Antibody Fv substitutions against ribosomal protein uL23

The target is bacterial uL23, a protein of the large ribosomal subunit.

Target sequence: MTTRAASEIVIGPLITERTYQLYTQGRYTFKVSARASKTEIKKALEEQYESQNIEVKKVNTVHMRGKTRRAFRRIGSGTVGKTTDWKKAIVTLGEGQKIEGLFGSV

The site combines helical residues (Glu47, Glu50, Ser51, Gln52) with loop residues (Asn53 to Glu55, Glu95 to Lys98, Glu100). It is polar and rich in glutamate.

Starting antibody Fv: VH: QVQLQQSGAELVKPGASVKISCKASGYTFTKRIMNWVKQRPGKGLEWIGQIVPRRGDANYNGKFKGKATLTADKSSSTAYMQFSSLTSEDSAVYFCARLKKGLARVMEYWGQGTTLTVSS VL: DIQMTQTTSSLSASLGDRVSISCRASQDIDKFLNWYQQKPDGTVKLLIHYASKLQSGVPSRFSGSGFGTDYSLTITNLEQEDIATYFCQQGYPINVTFGAGTKLEIK

This is the structural model for those sequences.
Amino acid sequence: MTTRAASEIVIGPLITERTYQLYTQGRYTFKVSARASKTEIKKALEEQYESQNIEVKKVNTVHMRGKTRRAFRRIGSGTVGKTTDWKKAIVTLGEGQKIEGLFGSV
Amino acid sequence: QVQLQQSGAELVKPGASVKISCKASGYTFTKRIMNWVKQRPGKGLEWIGQIVPRRGDANYNGKFKGKATLTADKSSSTAYMQFSSLTSEDSAVYFCARLKKGLARVMEYWGQGTTLTVSS
Amino acid sequence: DIQMTQTTSSLSASLGDRVSISCRASQDIDKFLNWYQQKPDGTVKLLIHYASKLQSGVPSRFSGSGFGTDYSLTITNLEQEDIATYFCQQGYPINVTFGAGTKLEIK
Repeated sequence: MTTRAASEIVIGPLITERTYQLYTQGRYTFKVSARASKTEIKKALEEQYESQNIEVKKVNTVHMRGKTRRAFRRIGSGTVGKTTDWKKAIVTLGEGQKIEGLFGSV
Repeated sequence: QVQLQQSGAELVKPGASVKISCKASGYTFTKRIMNWVKQRPGKGLEWIGQIVPRRGDANYNGKFKGKATLTADKSSSTAYMQFSSLTSEDSAVYFCARLKKGLARVMEYWGQGTTLTVSS
Repeated sequence: DIQMTQTTSSLSASLGDRVSISCRASQDIDKFLNWYQQKPDGTVKLLIHYASKLQSGVPSRFSGSGFGTDYSLTITNLEQEDIATYFCQQGYPINVTFGAGTKLEIK
């Protein structure tokens, strides 16, 4: 059984005005590896934020497709450059839990 | 059954150092965070800091940085708090307290307390 | 730091009474509020977390309520074993702070 390091699974928080509003309501959005399972995401987040003593109750994922970049596009039947697929993880903590420090200067 | 057994009372002189222990039993020591709290007579409770035994990482209340040092020994399931340069203001009862799983700053189980007296 | 105020430092009541102990935060703490009981022998135990969540093994005559800045601990049908000092504690954000405590005595 192979366990991947937390840094290989959780890429970082997704910080937008929309996800910031969800954060204030106890819902946390992360960019994660495209091949990460919900179990791997839960473990990685609990390890990364271990000092904050969090317990992930629920993980929902949305697969996000990589985008085609014009700099990599070739004319004809050649290879097309594409950014790496990833997952959006929407994470719910238990009642009375919070992750601090996600927004840096906020 | 969870138990936190603290070391006995200490009587020390100003300027000395002291190390207070908190031996844990009844759970997997490395899977829970240990906190430390100070109580002076007639005063409220003050949070000193926490230790994550699995990693050895400590976080401190700024008031106690440089005064207290938190460590953990995984092999003996024991958390330690060391004070240096003791003054009469350090005379207090000190508690270790284990956090409730998944809840930051919720101190579920407490040790019996260790009385520290600093007298000249 | 968030200051936690328990304006009543001591309280006398009779066996069987209902009492409420108040705790006010200097800012909104969004129910991240815990209650602890310290018996006269110095032992401390958790009663309530997240304003109203009763800890396992704590008698149902204990309850907590509140939101925003104002919180209370209510004890019904007071028993002799309830002689103790009661502390509130905010559990979020960066630093932990406690109220000064309310000592409950049975007259």

H: and L: mark the binder's heavy and light chains, and unprefixed residues belong to the target. Numbering is sequential along each chain, with no antibody scheme applied. All structures and binding outcomes here are computed, and none is measured.

At the start, CDR-H1 and CDR-H2 meet the helix, CDR-H3 lies against Asn53, Glu55 and Gln97, and the light chain covers Glu95 to Glu100. Each step modifies the template, meaning the best design so far, and is compared with it.

Step 1. Would L:p.Tyr92Asp, in CDR-L3, hurt the binder's grip on the target? Result: No, predicted binding holds steady. The tyrosine rests against Lys98 and Glu100, whereas the aspartate finds no lasting partner. That packing therefore seems dispensable, but the change brings no gain and the template stays.

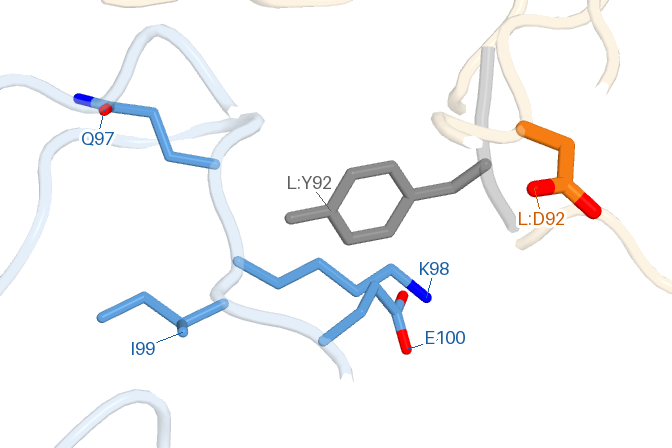
L:p.Tyr92Asp near Lys98 and Glu100, with the old side chain gray, the new one orange and target residues blue. The close-ups each come from a single predicted structure, whose polar contacts are dashed; some don't hold up in repeat predictions, and the text doesn't count them.

Step 2. Does the binder bind better with H:p.Ile33Tyr + H:p.Gln50Ser + L:p.Tyr50Asn, in CDR-H1, CDR-H2 and CDR-L2? Result: No, it is predicted to bind far worse. In the template, H:Ile33 lies against Ser51 and Asn53, H:Gln50 hydrogen-bonds to the Ser51 backbone, and L:Tyr50 covers Glu95 and Gly96. The variant cannot be placed reliably. Crowding by the new tyrosine or the shorter reach of serine and asparagine could be responsible.

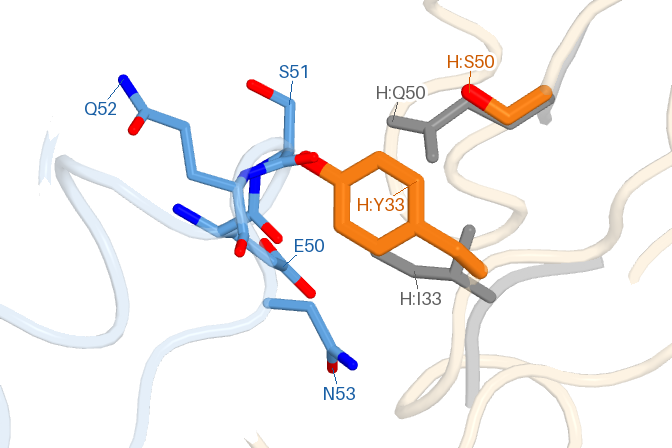
H:p.Ile33Tyr + H:p.Gln50Ser near Ser51 and Asn53, overlaid on the template's pose.

Step 3. Is the binder worse after H:p.Ile33Phe + H:p.Asn59Thr + H:p.Leu99Ile, one in each heavy-chain CDR? Result: Yes, modelled binding is far worse, and the pose is uncertain. H:Asn59 only grazes Ser51, but H:Ile33 and H:Leu99 both rest on Asn53. A ring or a differently branched side chain may fit poorly there, though neither is tested alone.

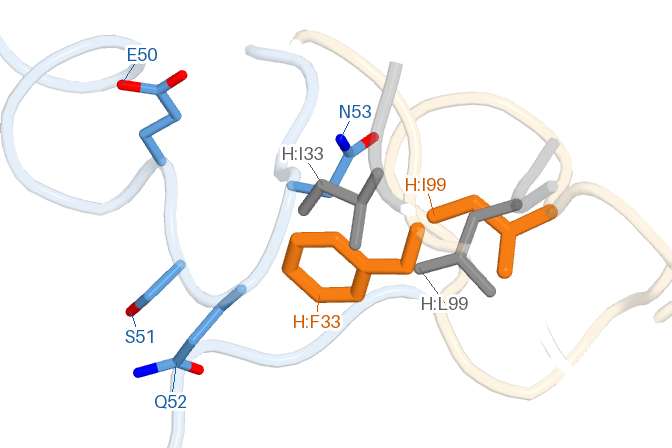
H:p.Ile33Phe + H:p.Leu99Ile near Ser51 and Asn53.

Step 4. Where does H:p.Ile33Tyr + L:p.Tyr50Lys + L:p.Lys53His, in CDR-H1 and CDR-L2, land relative to the template? Result: Far below it in predicted binding, with no dependable pose. The template's L:Lys53 forms a salt bridge with Glu95, which a mostly neutral histidine would struggle to keep, and the ring over Gly96 is removed. An aromatic at H:33 again accompanies a large loss, but always with other substitutions.

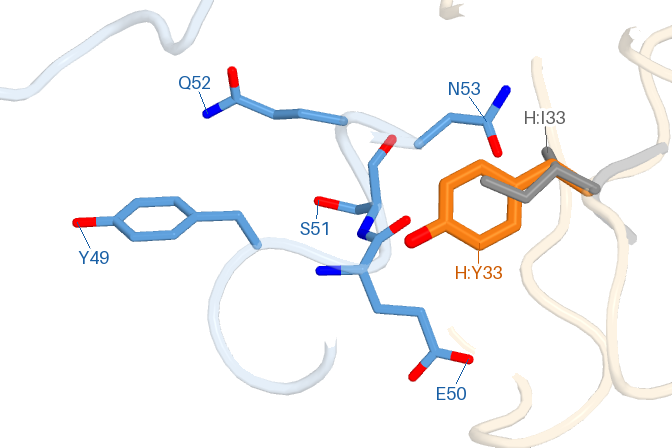
H:p.Ile33Tyr near Ser51 and Asn53, overlaid on the template's pose.

Step 5. Is L:p.Tyr50Phe + L:p.Tyr92Asp + L:p.Asn95Ser, in CDR-L2 and CDR-L3, likely to gain or lose affinity? Result: It is predicted to gain, and becomes the template. L:Phe50 keeps the packing on Glu95 and Gly96. L:Asp92 now forms a salt bridge with Lys98, although it sits near the like-charged Glu100. Neither residue at L:95 holds a steady contact. Elsewhere, H:Ala104 gains a backbone hydrogen bond with Gly96, and L:Pro93 settles against Lys98. Since the aspartate alone changed little in step 1, any benefit from it seems to depend on its companions.

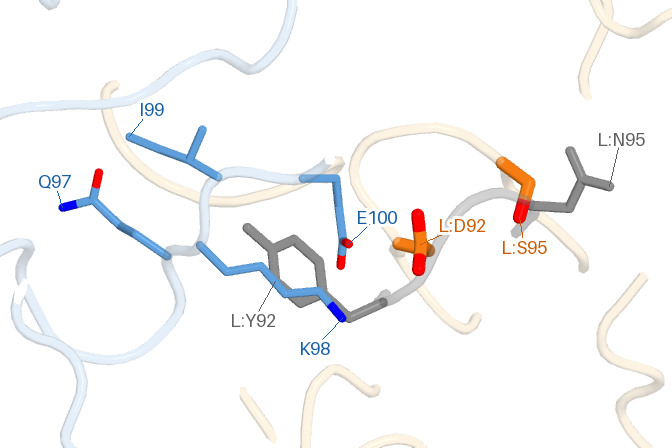
L:p.Tyr92Asp + L:p.Asn95Ser with Lys98 and Glu100.

Step 6. Would H:p.Arg55Tyr + H:p.Asn59Ser + L:p.Phe32Asp, in CDR-H2 and CDR-L1, disrupt binding? Result: Yes, severe disruption is predicted, leaving no clear pose. In the template, H:Arg55 hydrogen-bonds to the Glu47 backbone and L:Phe32 spans Gly96, Gln97 and Lys98, while H:Asn59 is peripheral. Losing a positive charge and trading a broad ring for a carboxylate may both suit this acidic site poorly.

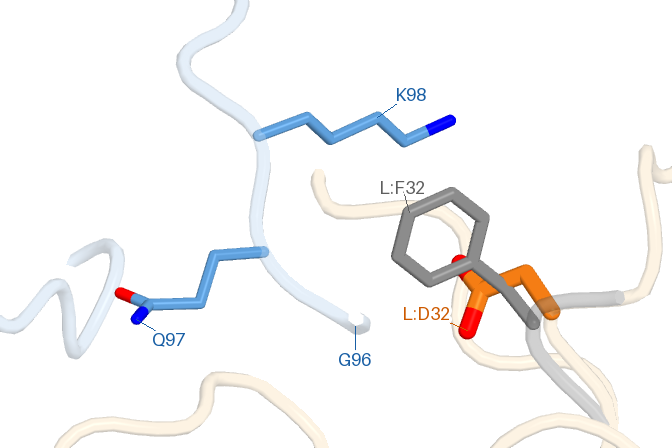
L:p.Phe32Asp beside Gly96, Gln97 and Lys98, overlaid on the template's pose.

Step 7. Would H:p.Leu99Pro + H:p.Leu103Met + L:p.Phe32Trp, in CDR-H3 and CDR-L1, hurt the grip? Result: Yes, it is expected to weaken greatly, and the variant's placement is unresolved. The template's H:Leu99 touches Asn53, and H:Leu103 bonds to Asn53 through its backbone while resting on Gly96. Proline could distort this loop, or tryptophan could overfill the space of L:Phe32.

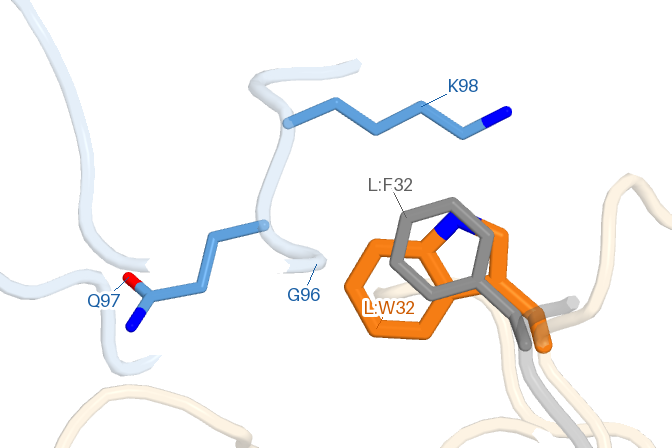
L:p.Phe32Trp beside Gly96, Gln97 and Lys98.

Step 8. Does the binder bind better with L:p.Phe50Ser, in CDR-L2? Result: No, predicted binding is worse. Serine loses the ring's contact with Glu95 and Gly96. The H:Ala104 bond to Gly96 and the L:Asp92 salt bridge also disappear. Glycine leaves its backbone exposed to a flat ring, and this packing may help seat the whole target loop.

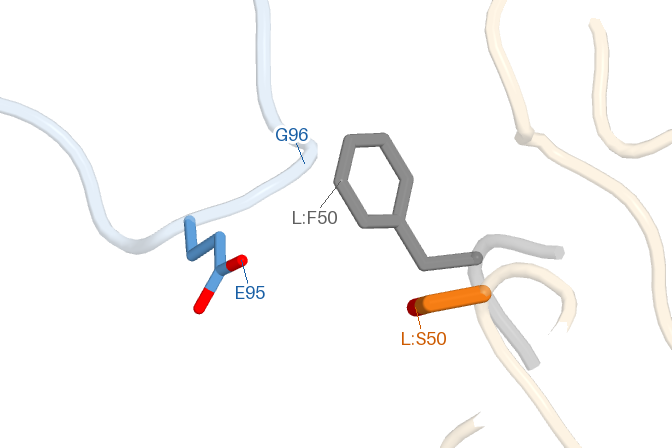
L:p.Phe50Ser beside Glu95 and Gly96.

Step 9. Is the binder worse after L:p.Pro93Lys, in CDR-L3? Result: No, it is modelled to bind better, and becomes the template. Proline's packing on Gln52, Lys98 and Glu100 is lost, and the lysine sits near the like-charged Lys98. However, the backbones of L:Asp92 and L:Ile94 gain hydrogen bonds to Lys98 and Glu100 respectively, and the aspartate no longer lies close to Glu100. Removing proline probably lets the loop rearrange, so the benefit may be indirect.

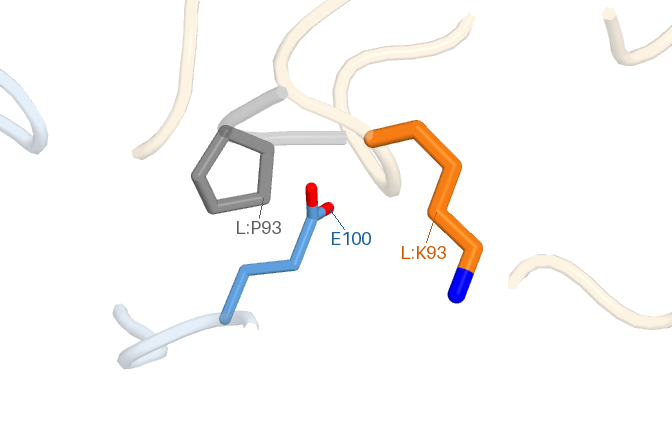
L:p.Pro93Lys near Glu100, with the earlier binder overlaid on the new pose.

Step 10. Where does L:p.Ile94Met, in CDR-L3, land relative to the template? Result: On par in predicted binding, so the template stays. Methionine packs against Gln52 and Glu100 as isoleucine does. The backbone bonds from L:94 to Glu100 and from L:Asp92 to Lys98 go, while H:Gly102 gains one with Asn53. These changes may roughly cancel.

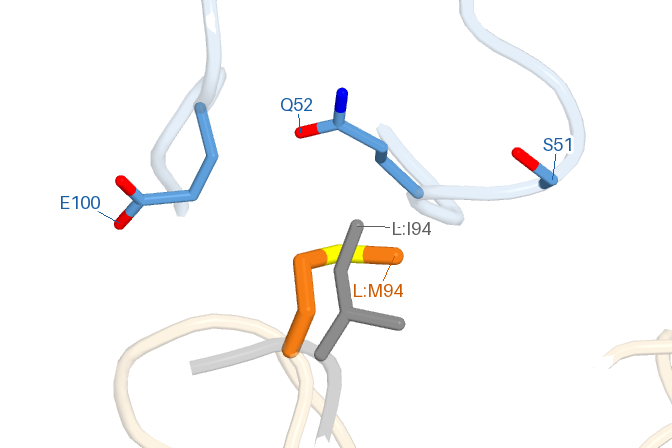
L:p.Ile94Met near Gln52 and Glu100.

Step 11. Is H:p.Gln50Glu + L:p.Phe32Pro + L:p.Asp92Asn, in CDR-H2, CDR-L1 and CDR-L3, likely to gain or lose affinity? Result: A large loss is predicted, with no trustworthy pose. Glutamate lacks the amide that H:Gln50 offers the Ser51 backbone, proline removes the ring over Gly96 to Lys98, and asparagine cannot form the salt bridge with Lys98. Any of these could contribute.

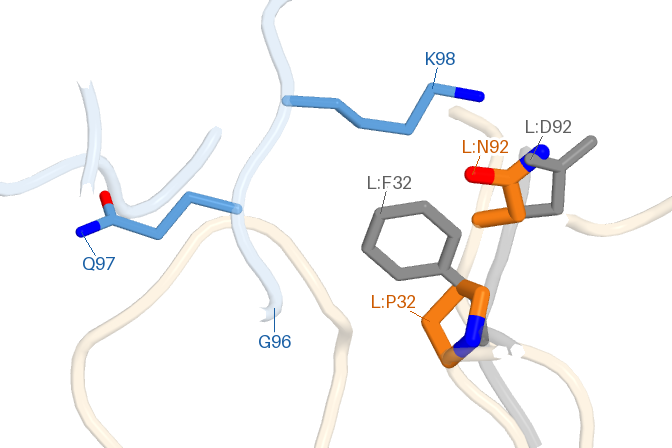
L:p.Phe32Pro + L:p.Asp92Asn near Gly96, Gln97 and Lys98, overlaid on the template's pose.

Step 12. Would L:p.Phe50Tyr, restoring the original CDR-L2 residue, disrupt binding? Result: Yes, computed binding is weaker. Both rings cover Glu95 and Gly96, so the contacts do not explain the difference. The hydroxyl may be costly to bury here. This isolated reversal suggests that phenylalanine contributed to the gain in step 5.

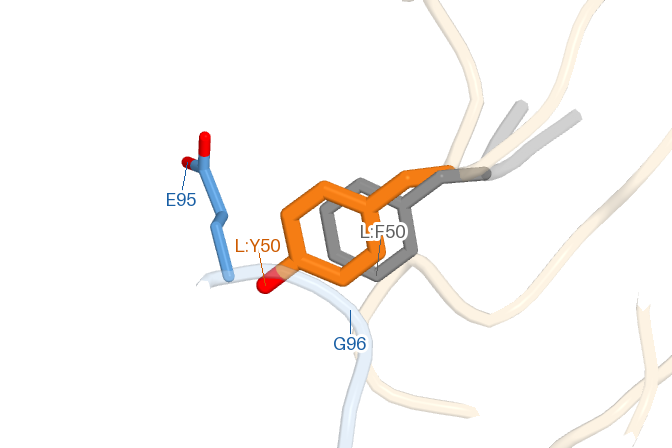
L:p.Phe50Tyr beside Glu95 and Gly96.

Step 13. Would H:p.Leu103Ile + L:p.Phe50Gly + L:p.Ile94Leu, in CDR-H3, CDR-L2 and CDR-L3, hurt the grip? Result: Yes, it is predicted to weaken. Backbone bonds from H:103 to Asn53 and from L:94 to Glu100 survive, but packing is lost at every changed position: on Gly96, on Glu95 and Gly96, and on Gln52 and Glu100 respectively. Step 8 makes the missing ring a plausible contributor.

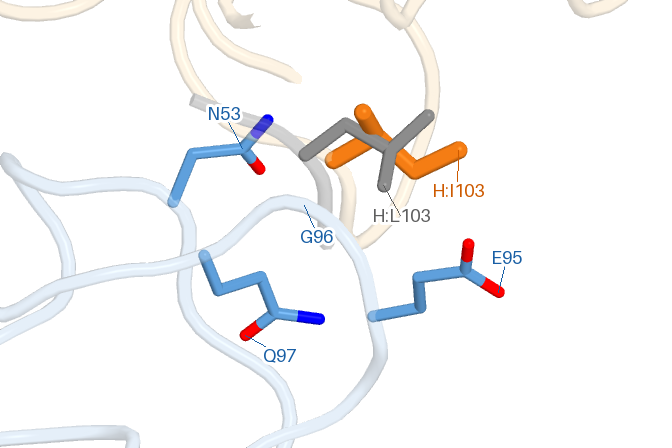
H:p.Leu103Ile near Asn53 and Gly96.

Step 14. Does the binder bind better with H:p.Val52Ile + H:p.Lys101Asp + L:p.Lys93His, in CDR-H2, CDR-H3 and CDR-L3? Result: No, modelled binding is far worse, and the pose is in doubt. The template's H:Val52 fits against Glu50 and Ser51, H:Lys101 only brushes Asn53 and Glu55, and L:Lys93 lies near Lys98. Isoleucine may crowd the helix, or the shift toward negative charge may repel the target's glutamates.

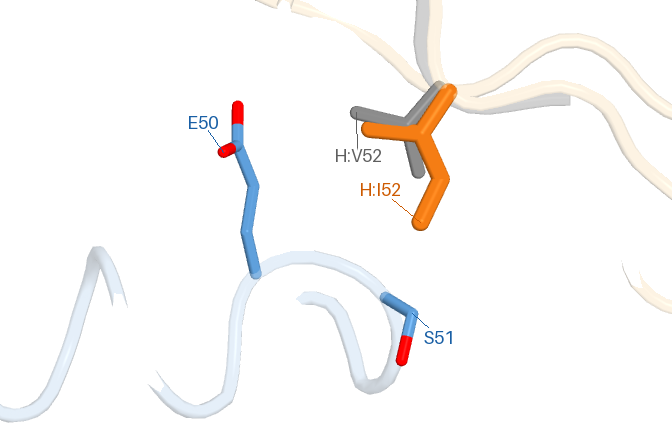
H:p.Val52Ile beside Glu50 and Ser51, overlaid on the template's pose.

Step 15. Is the binder worse after H:p.Val52Phe + L:p.Phe32Leu + L:p.Ile94Leu, in CDR-H2, CDR-L1 and CDR-L3? Result: Yes, far worse in the prediction, with no convincing placement. Hydrophobic character is retained, but shape changes against the helix, over Gly96 to Lys98, and beside Gln52 and Glu100. The L:Leu94 variant in step 13 kept its pose, which casts more suspicion on the other two substitutions.

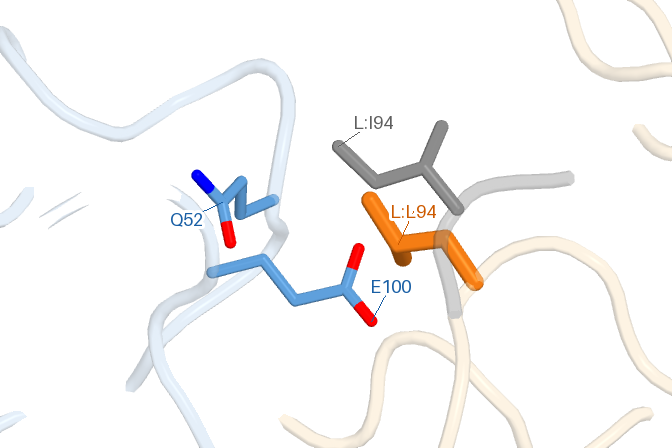
L:p.Ile94Leu near Gln52 and Glu100.

Step 16. Where does H:p.Leu103Lys + H:p.Ala104Asn + L:p.Gly91Tyr, in CDR-H3 and CDR-L3, land relative to the template? Result: Above it in predicted binding, and it becomes the template. H:Lys103 keeps a backbone bond with Asn53 and trades leucine's packing on Gly96 for a hydrogen bond to the Glu95 backbone. H:Asn104 gives up alanine's bond with Gly96, but its side chain reaches the backbones of Gln52 and Lys98. It also bonds to Asn53 through its main chain and rests on Gln97. L:Tyr91 hydrogen-bonds to the Gly96 backbone, where glycine had no steady contact. Elsewhere, H:Gly102 gains a bond to Asn53, H:Arg55 packs against Glu50, and L:Lys93 is no longer close to Lys98, while L:Ile94 loses its bond to Glu100. Polar side chains appear to suit this exposed target backbone, though no single substitution can take the credit.

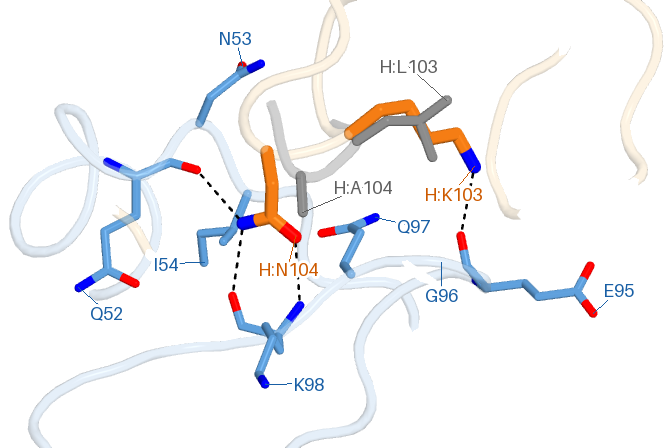
H:p.Leu103Lys + H:p.Ala104Asn among Gln52, Asn53, Glu95, Gln97 and Lys98.

Step 17. Is L:p.Phe50Trp, in CDR-L2, likely to gain or lose affinity? Result: Likely neither; predicted affinity holds and the template stays. Tryptophan covers Glu95 and Gly96 as phenylalanine does. There seems to be room for a larger ring, so size is unlikely to explain tyrosine's result in step 12.

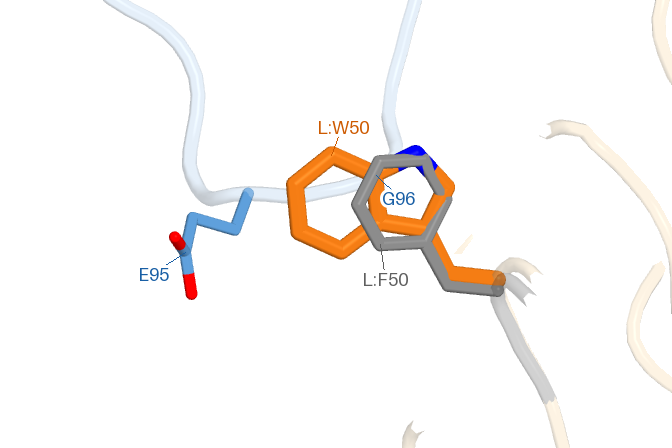
L:p.Phe50Trp beside Glu95 and Gly96.

Step 18. Would H:p.Leu99Phe + H:p.Gly102Tyr + H:p.Asn104Val, all in CDR-H3, disrupt binding? Result: Yes, computed binding falls sharply and no reliable pose emerges. Valine cannot make asparagine's side-chain bonds to Gln52 and Lys98. The new rings may also crowd the region where H:Leu99 touches Asn53 and the H:Gly102 backbone bonds to Asn53 and Gln97.

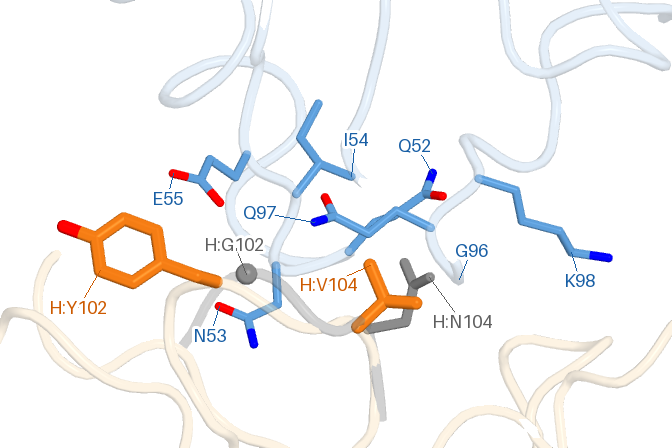
H:p.Gly102Tyr + H:p.Asn104Val near Gln52, Asn53, Gln97 and Lys98.

The best design is the step 16 variant, which carries the substitutions of steps 5, 9 and 16. It is predicted to bind far better than the starting Fv, and its interface is modelled with confidence.

Final sequence: VH: QVQLQQSGAELVKPGASVKISCKASGYTFTKRIMNWVKQRPGKGLEWIGQIVPRRGDANYNGKFKGKATLTADKSSSTAYMQFSSLTSEDSAVYFCARLKKGKNRVMEYWGQGTTLTVSS VL: DIQMTQTTSSLSASLGDRVSISCRASQDIDKFLNWYQQKPDGTVKLLIHFASKLQSGVPSRFSGSGFGTDYSLTITNLEQEDIATYFCQQYDKISVTFGAGTKLEIK

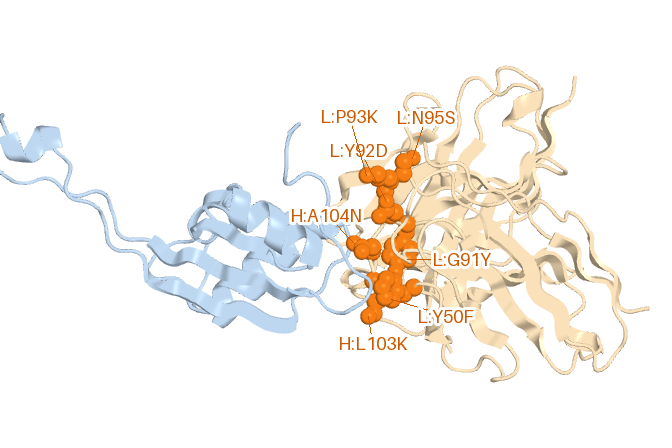
The whole final complex, with the target pale blue, the binder pale orange and side chains that differ from the start as orange spheres.

For this target, the predictions favor hydrogen bonds to exposed backbone, flanked by aromatic packing. H:Gly102, H:Lys103, H:Asn104 and L:Tyr91 together engage Gln52, Asn53 and Glu95 to Lys98. L:50 does best with phenylalanine or tryptophan, and L:Phe32 covers the same target loop. Complementary charges pair H:Arg54 with Glu50, L:Lys53 with Glu95 and L:Asp92 with Lys98. Lysine is favored over proline at L:93, and L:94 accepts isoleucine or methionine. Against the helix and Asn53, the preferred design retains aliphatic H:Ile33, H:Val52 and H:Leu99, along with the amide of H:Gln50.

The predictions disfavor tyrosine or a small residue at L:50. They also caution against aromatics at H:33, H:52, H:99 or H:102, replacing L:Phe32, and reversing the charge at H:101, although these warnings rest only on combined substitutions.